# Reshaping a minibinder for a Lokiarchaeota Roadblock protein

The target is a Roadblock/LAMTOR2 domain-containing protein from a Candidatus Lokiarchaeota archaeon, and the binder is a helical miniprotein of 80 residues.

The target sequence, which may cover just one domain: MRDRLISHSQVSYFLNKVIQNFPNFAAGVVADKNGFPLASKITHNFPYREQDLALEAIADERNFIPSSQYVKVKRSLNQNGTIKLLLILHKPNQYVNGFKKLKNIIRRQILF

The starting binder: SEAEAEAEKLLREIFKEAGMVGKITLESLRKLIEKKGFSGVLEALEKAGVTSPSNYEKVKDIMHEVLVEEFRKRKAKEAQ

The two are predicted to dock like this:
């Protein structure tokens, strides 16, 4: 099999397209299965780091980022589950838009 | 320290192959990670013209060693 590069600019573009659908966006990351952050976007007041997001994205049972304050949205971006998306959304209205659009963005992309 | 020396040699080889003559060291990489995060280093590689998938993965492996070190420092701080 030929090696395939998934560049930072491609992943960042994908993440920005996802983010546009969530007005309550606080932070997000795309990470590989080892917890390496491929791209991230973090709002100014978010108190956790990119590496914390990436580890949270691949964790089944970790809870570094408290669900009491945030909605955590975890998705696999490819069939074998080696690329993960984590979105952190602010909770106060408990209204979260864009999940249908997220599903469609993930389904239609060919990057991963 | 042997792993660090091997990592610096590999960094220099990768950037030399990309046509960059620069002072990329493990220390400058750590400083860049502190300033721009791990994904920011990937952005810098792309801008520098490091597009070979194998070289890209080698740099990710080097940064993984740094990430492990950061995790250990965080745990030591929490244990006091």
């Amino acid at each position: 099999m030929r090696d395939r590069l998934i560049s930072h600019s491609q992943v960042s573009y994908f993440l920005n397209k996802v983010i546009q659908n969530f007005p309550n966006f606080a932070a997000g990351v795309v990470a590989d299965k080892n917890g390496f952050p491929l791209a991230s976007k973090i709002t100014h007041n978010f108190p956790y780091r990119e590496q914390d997001l990436a580890l949270e994205a691949i964790a089944d049972e970790r809870n570094f980022i408290p669900s009491s304050q945030y909605v955590k949205v975890k998705r696999s971006l490819n069939q074998n589950g080696t690329i993960k998306l984590l979105l952190i959304l602010h909770k106060p209205n408990q209204y979260v838009n864009g999940f249908k659009k997220l599903k469609n963005i993930i389904r239609r992309q060919i990057l991963f | 320290s042997e792993a660090e020396a091997e990592a610096e040699k590999l960094l220099r080889e990768i950037f030399k192959e990309a046509g960059m003559v620069g002072k990329i060291t493990l220390e400058s990489l750590r400083k860049l990670i502190e300033k721009k995060g791990f994904s920011g280093v990937l952005e810098a590689l792309e801008k520098a013209g490091v597009t070979s998938p194998s070289n890209y993965e080698k740099v990710k492996d080097i940064m993984h060693e740094v990430l492990v070190e950061e995790f250990r420092k965080r745990k030591a701080k929490e244990a006091q």

The site centers on the target's Phe36, in a loop leading into the strand that carries Leu38 and Ala39. Around it lie Leu5, His8 and Ser9 near the N-terminus, the acidic Asp32, and a helix bearing Glu50, Gln51 and Asp52. The binder meets this surface with its third and fourth helices.

All structures and outcomes here are predictions, with no binding measurements behind them. Each variant is compared with its parent, the best design up to that point.

## S39A

What happens when the binder's Ser39 loses its hydroxyl? The variant ranks far lower, and the parent stays. Serine sits against the target's Ala39 and hydrogen-bonds to Glu50, while its backbone bonds to the target's His8 and Glu50. With alanine, no reliable binding pose emerges, suggesting that the hydroxyl helps fix helix 3 in place.

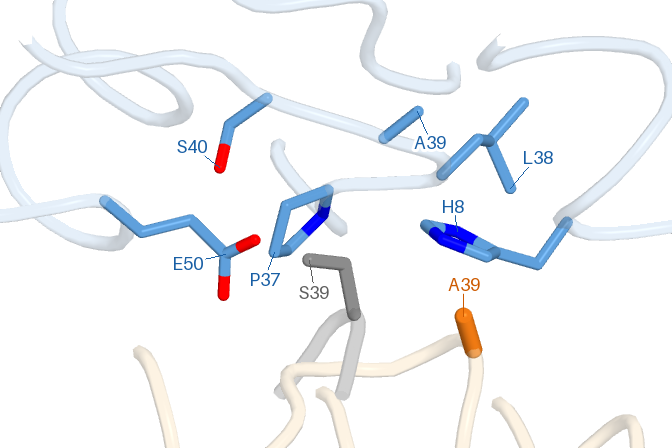
S39A near the target's His8, Ala39 and Glu50, with the old side chain in gray, the new one in orange and target residues in blue. In every panel, a dashed line is a polar contact in that particular model; the description keeps to bonds found in a majority of the models.

## F38Y

And if a hydroxyl is added to the binder's Phe38? Predicted affinity is much higher, making this the new parent. Like phenylalanine, tyrosine rests against the target's Phe36, Pro37 and Gln51, with a backbone hydrogen bond to Glu50.

Elsewhere, the target's His8 loses its bond with the binder's Ser39 and gains one, through its backbone, with the binder's Glu46. The binder's Arg74 also approaches the target's similarly charged Arg49. A polar ring tip may suit this partly polar spot, but the contacts do not explain so large a gain.

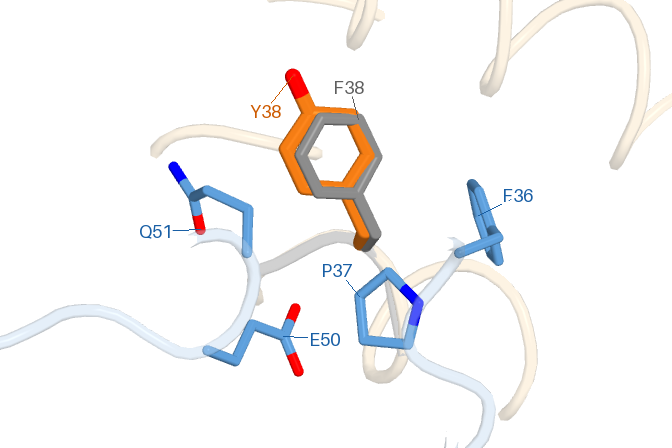
F38Y beside the target's Phe36, Pro37, Glu50 and Gln51.

## E43K

How does a charge reversal at binder position 43 fare? It is computed to be favorable and is carried forward. Both side chains lie against the target's His8. Meanwhile, the binder's Glu46 settles against the target's Ser9, and its Arg74 against Leu55 and Phe64. The binder's His64 and Leu67 lose touch with the target's Asn34 and Gln51, respectively. The benefit may come from this small resettling, as lysine forms no salt bridge with the target.

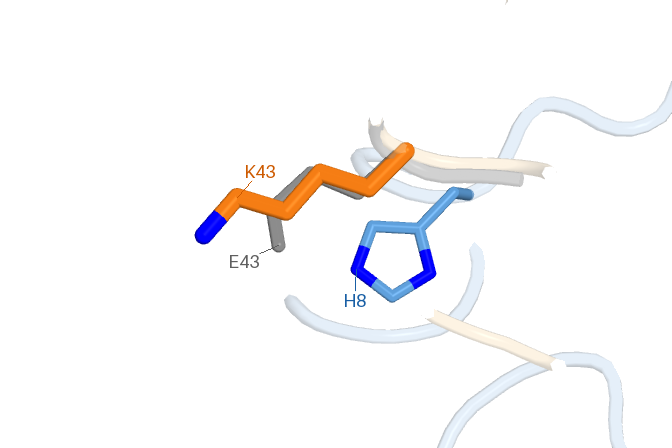
E43K next to the target's His8.

## E13I + P53I + N55V + K75L

What do these hydrophobic replacements do together? The variant ranks higher and becomes the parent. Binder positions 13, in helix 1, and 55, in helix 4, make no lasting target contact before or after. Ile53 keeps proline's contacts with the target's Arg4 and Leu5 but drops Asp3. At the far end of helix 4, Leu75 reaches the target's Arg62 and Phe64, where lysine had no stable partner. That added packing is a plausible contributor, though no single replacement can be credited.

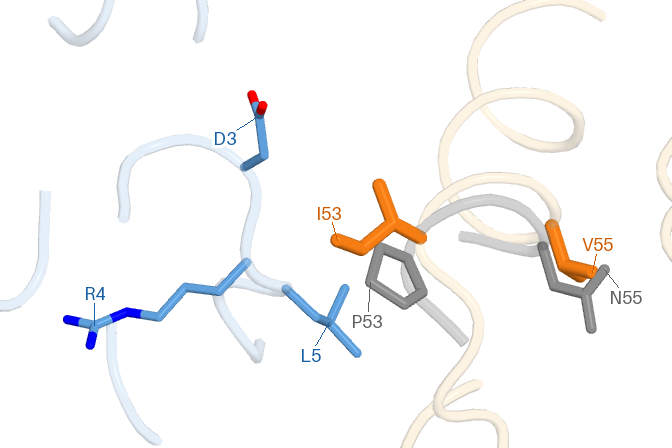
P53I and N55V, with the target's Asp3, Arg4 and Leu5.

## Y56V

Can valine stand in for the binder's Tyr56? The replacement is predicted to be tolerated, with no clear gain, so tyrosine stays. Both residues touch the target's Leu5 from helix 4, which suggests that this contact does not require an aromatic ring.

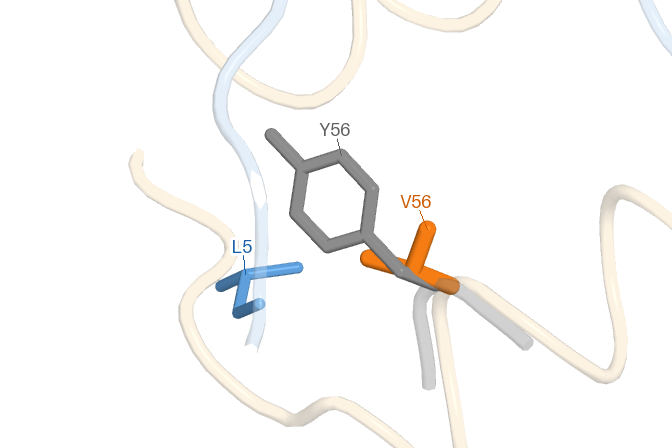
Y56V beside the target's Leu5.

## Y38I + E70Q + F71V + L75Y

What if position 38 changes along with the later turns of helix 4? The combination is predicted to be severely damaging and is dropped. In the parent, the binder's Tyr38 lies on the target's Phe36, Pro37 and Gln51, and its Glu70 forms a salt bridge with Arg49. The binder's Phe71 covers the target's Gly35 and Leu55, while its Leu75 meets Arg62 and Phe64.

The variant gives up two rings and a charge, adds bulk at position 75, and has no dependable pose. This result alone cannot say which change is responsible.

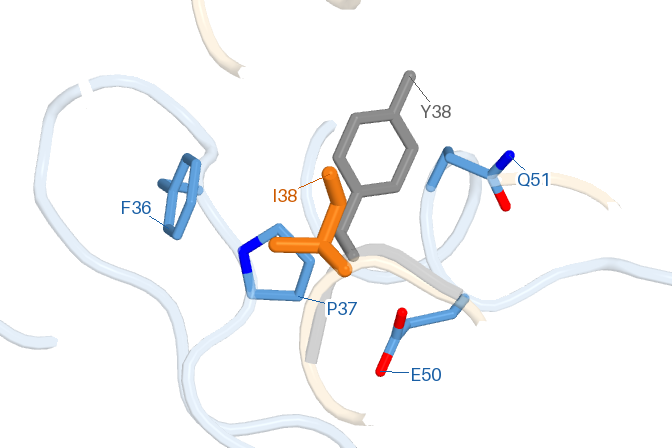
Y38I, one of this variant's replacements, with the target's Phe36, Pro37, Glu50 and Gln51.

## Y56L

How does leucine do at binder position 56? It is predicted to bind far worse, so the parent keeps tyrosine. Leucine still touches the target's Leu5, as tyrosine and valine do, and the contacts leave the drop unexplained. Being hydrophobic is apparently not enough here.

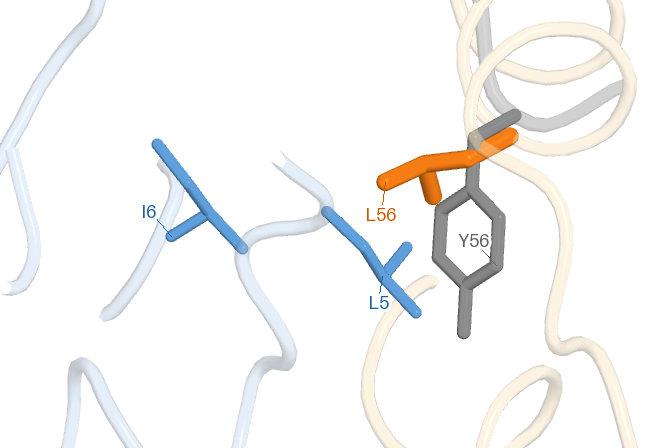
Y56L near the target's Leu5 and Ile6.

## A48L

Does enlarging the binder's Ala48 make a difference? The ranking is essentially unchanged, and the replacement is not kept. Neither alanine nor leucine maintains a target contact from this part of helix 3, so the extra carbons probably add nothing to the interface.

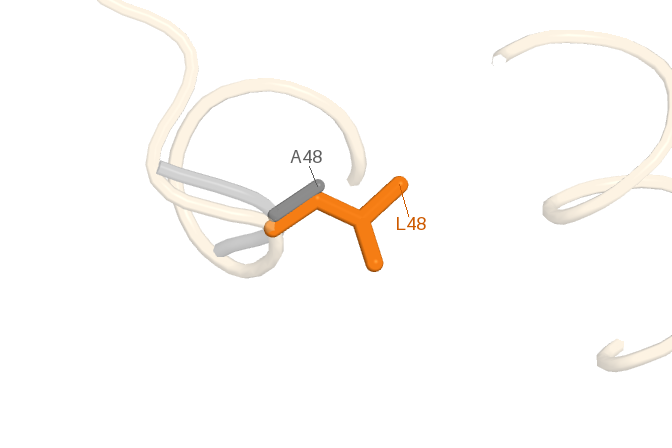
A48L, with no target residue close enough to be drawn.

## L42A

What about trimming the binder's Leu42? Predicted affinity is far lower, and leucine is retained. It reaches from helix 3 onto the target's Phe36 and Leu38, whereas alanine only grazes His8 and Leu38. The shorter side chain likely leaves a gap in the hydrophobic center of the interface.

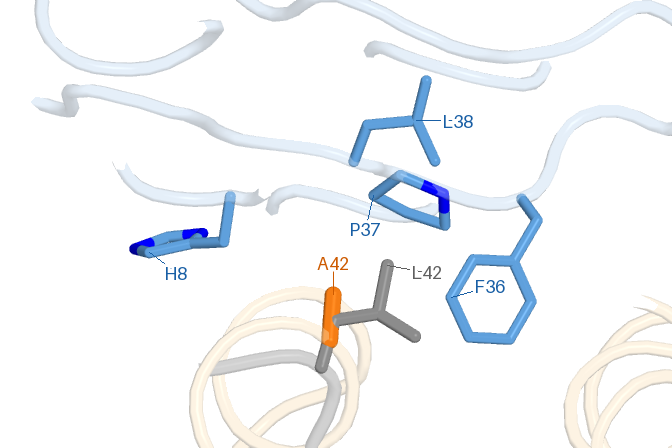
L42A among the target's His8, Phe36, Pro37 and Leu38.

## Y38I

How does isoleucine at binder position 38 behave on its own? This variant ranks far below the parent and is discarded. Tyrosine's contacts with the target's Phe36, Pro37 and Gln51 give way to a complex that cannot be placed with confidence. Since phenylalanine and tyrosine both support a pose, the spot seems to need a flat aromatic ring. Y38I could by itself account for the earlier combination's result, leaving the effects of its companions unknown.

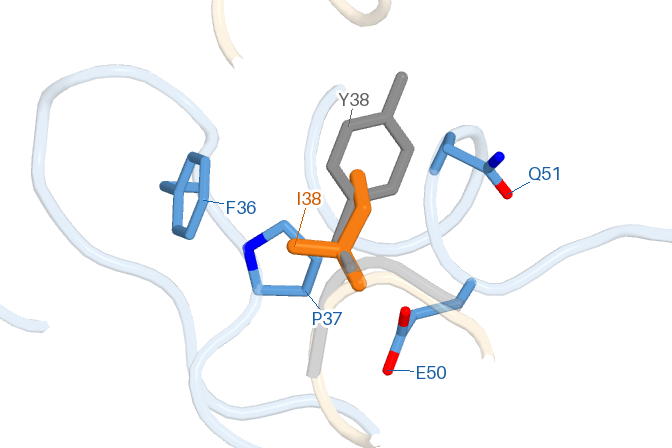
Y38I alone, beside the target's Phe36, Pro37, Glu50 and Gln51.

## E46N

Can asparagine take over from the binder's Glu46? The change is computed to be strongly unfavorable, and the parent stands. From helix 3, glutamate hydrogen-bonds to the target's Ser7 and Ser9 and to the backbone of His8 and Ser9. Asparagine, which is neutral and shorter, yields no convincing pose, presumably because it cannot sustain that network.

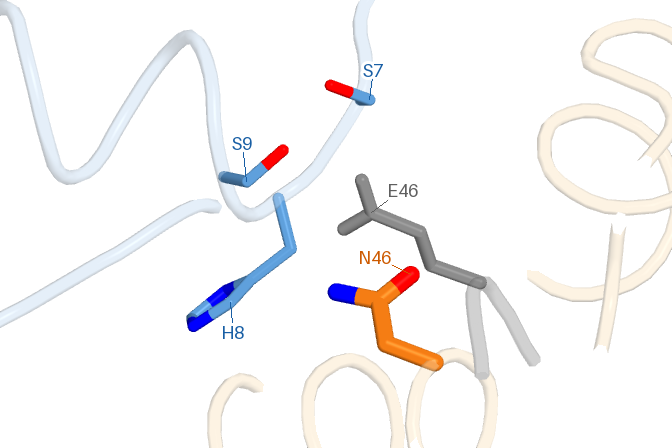
E46N facing the target's Ser7, His8 and Ser9.

## L67E

What does an acid do at binder position 67? The variant is predicted to bind much worse and is set aside. Leucine lies against the target's Phe36, but glutamate finds no lasting partner and the binder shifts. The salt bridge from the binder's Glu70 to the target's Arg49 disappears, and the binder's Phe71 and Arg74 both leave the target's Leu55. A charge is costly to bury against an aromatic ring, which may be why helix 4 loses these contacts.

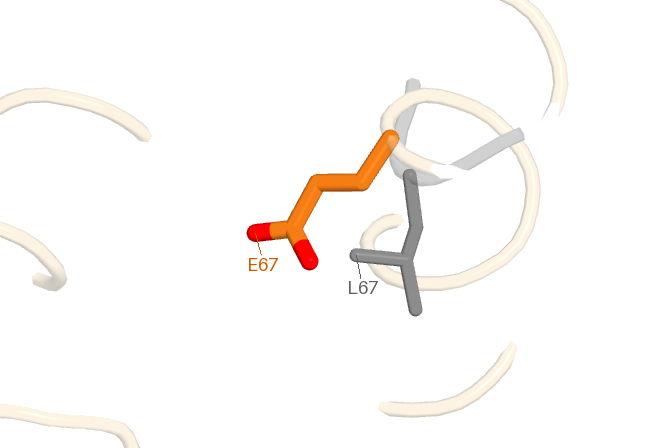
L67E, with the old binder laid onto the new pose and no target residue near enough to be drawn.

## E46Q

And glutamine in place of the binder's Glu46? It ranks far lower, so glutamate remains. Glutamine has the same reach, yet the parent's hydrogen bonds to the target's Ser7, His8 and Ser9 are replaced by an uncertain pose. Taken with asparagine, this points to the carboxylate, whose two charged oxygens are well suited to accepting bonds from hydroxyls and backbone NH groups.

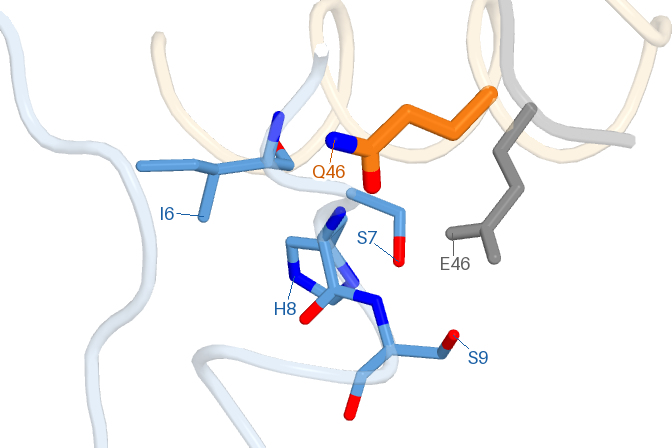
E46Q near the target's Ser7, His8 and Ser9, with the variant laid onto the parent's pose.

## G37Y

How does tyrosine fare in place of the binder's Gly37? It is predicted to be highly damaging and is not adopted. Glycine, in the loop just before helix 3, only brushes the target's Glu50, and with tyrosine no trustworthy pose is found. The ring may crowd the target, or the loop may need a backbone shape that glycine adopts more easily.

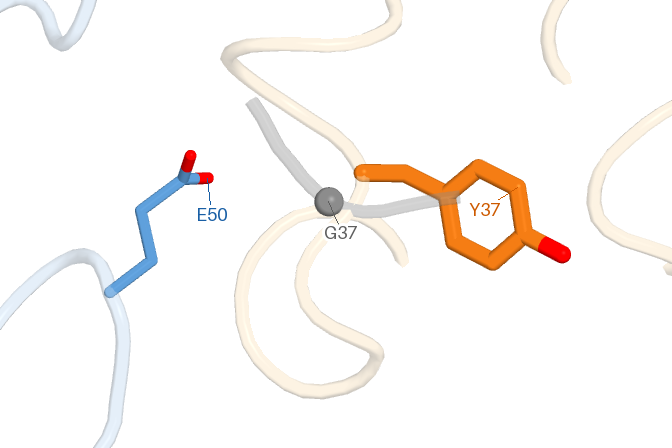
G37Y next to the target's Glu50.

## E78L

What does leucine do in place of Glu78, near the binder's C-terminus? Predicted affinity stays about level, and the parent is unchanged. Both residues rest on the target's Phe64. At this edge of the interface, glutamate's carbon chain may already supply what packing is available.

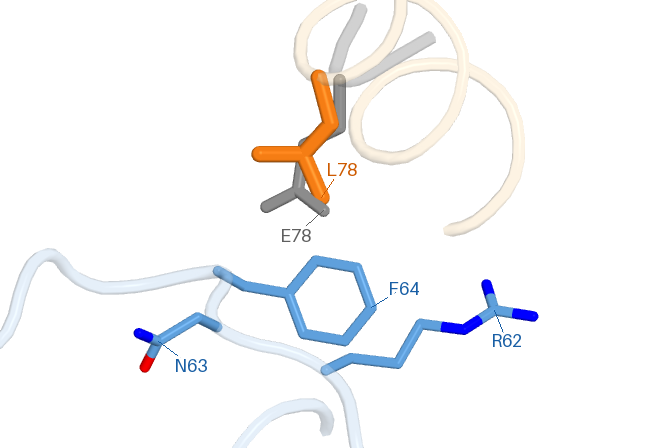
E78L by the target's Arg62, Asn63 and Phe64.

## K60L

What follows from swapping the binder's Lys60 for leucine? The variant ranks lower, and lysine is kept. From helix 4, lysine both lies along the target's Phe36 and forms a salt bridge with Asp32. Leucine preserves only the packing. A new salt bridge between the binder's Glu57 and the target's Arg2 apparently does not make up for the lost one.

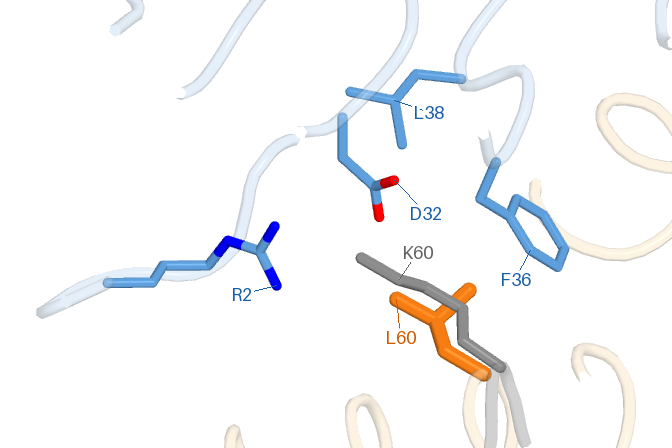
K60L with the target's Arg2, Asp32, Phe36 and Leu38.

## The final design

The best design overall carries E13I + F38Y + E43K + P53I + N55V + K75L. It ranks far above the starting binder, and its interface is predicted with confidence.

Its sequence: SEAEAEAEKLLRIIFKEAGMVGKITLESLRKLIEKKGYSGVLKALEKAGVTSISVYEKVKDIMHEVLVEEFRKRLAKEAQ

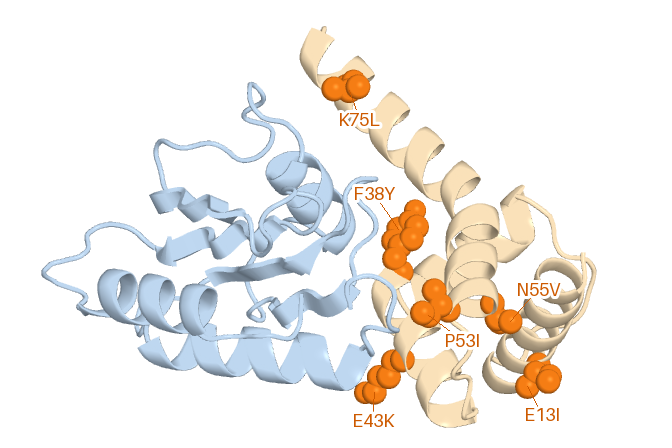
The final complex, with the target in pale blue, the binder in pale orange and the side chains that differ from the start as orange spheres.

## What this target wants from a binder

The predictions favor close packing around the target's Phe36, supplied by binder positions 38, 42, 60, 63 and 67. They prefer an aromatic ring at 38, with tyrosine ahead of phenylalanine, and leucine at 42 and 67.

Around that center, they favor specific polar partners from the binder: the Ser39 hydroxyl for the target's Glu50, the Glu46 carboxylate for Ser7 through Ser9, and Lys60 for Asp32. Lysine is also preferred to glutamate at binder position 43. The binder's Ile53 and Leu75 pack at opposite ends of the site, though they are supported only as part of a group. Binder positions 48 and 78 accept leucine without gain, and 56 accepts tyrosine or valine.

On the binder, the predictions argue against tyrosine at 37, isoleucine at 38, alanine at 39 or 42, a neutral amide at 46, leucine at 56 or 60, and an acid at 67.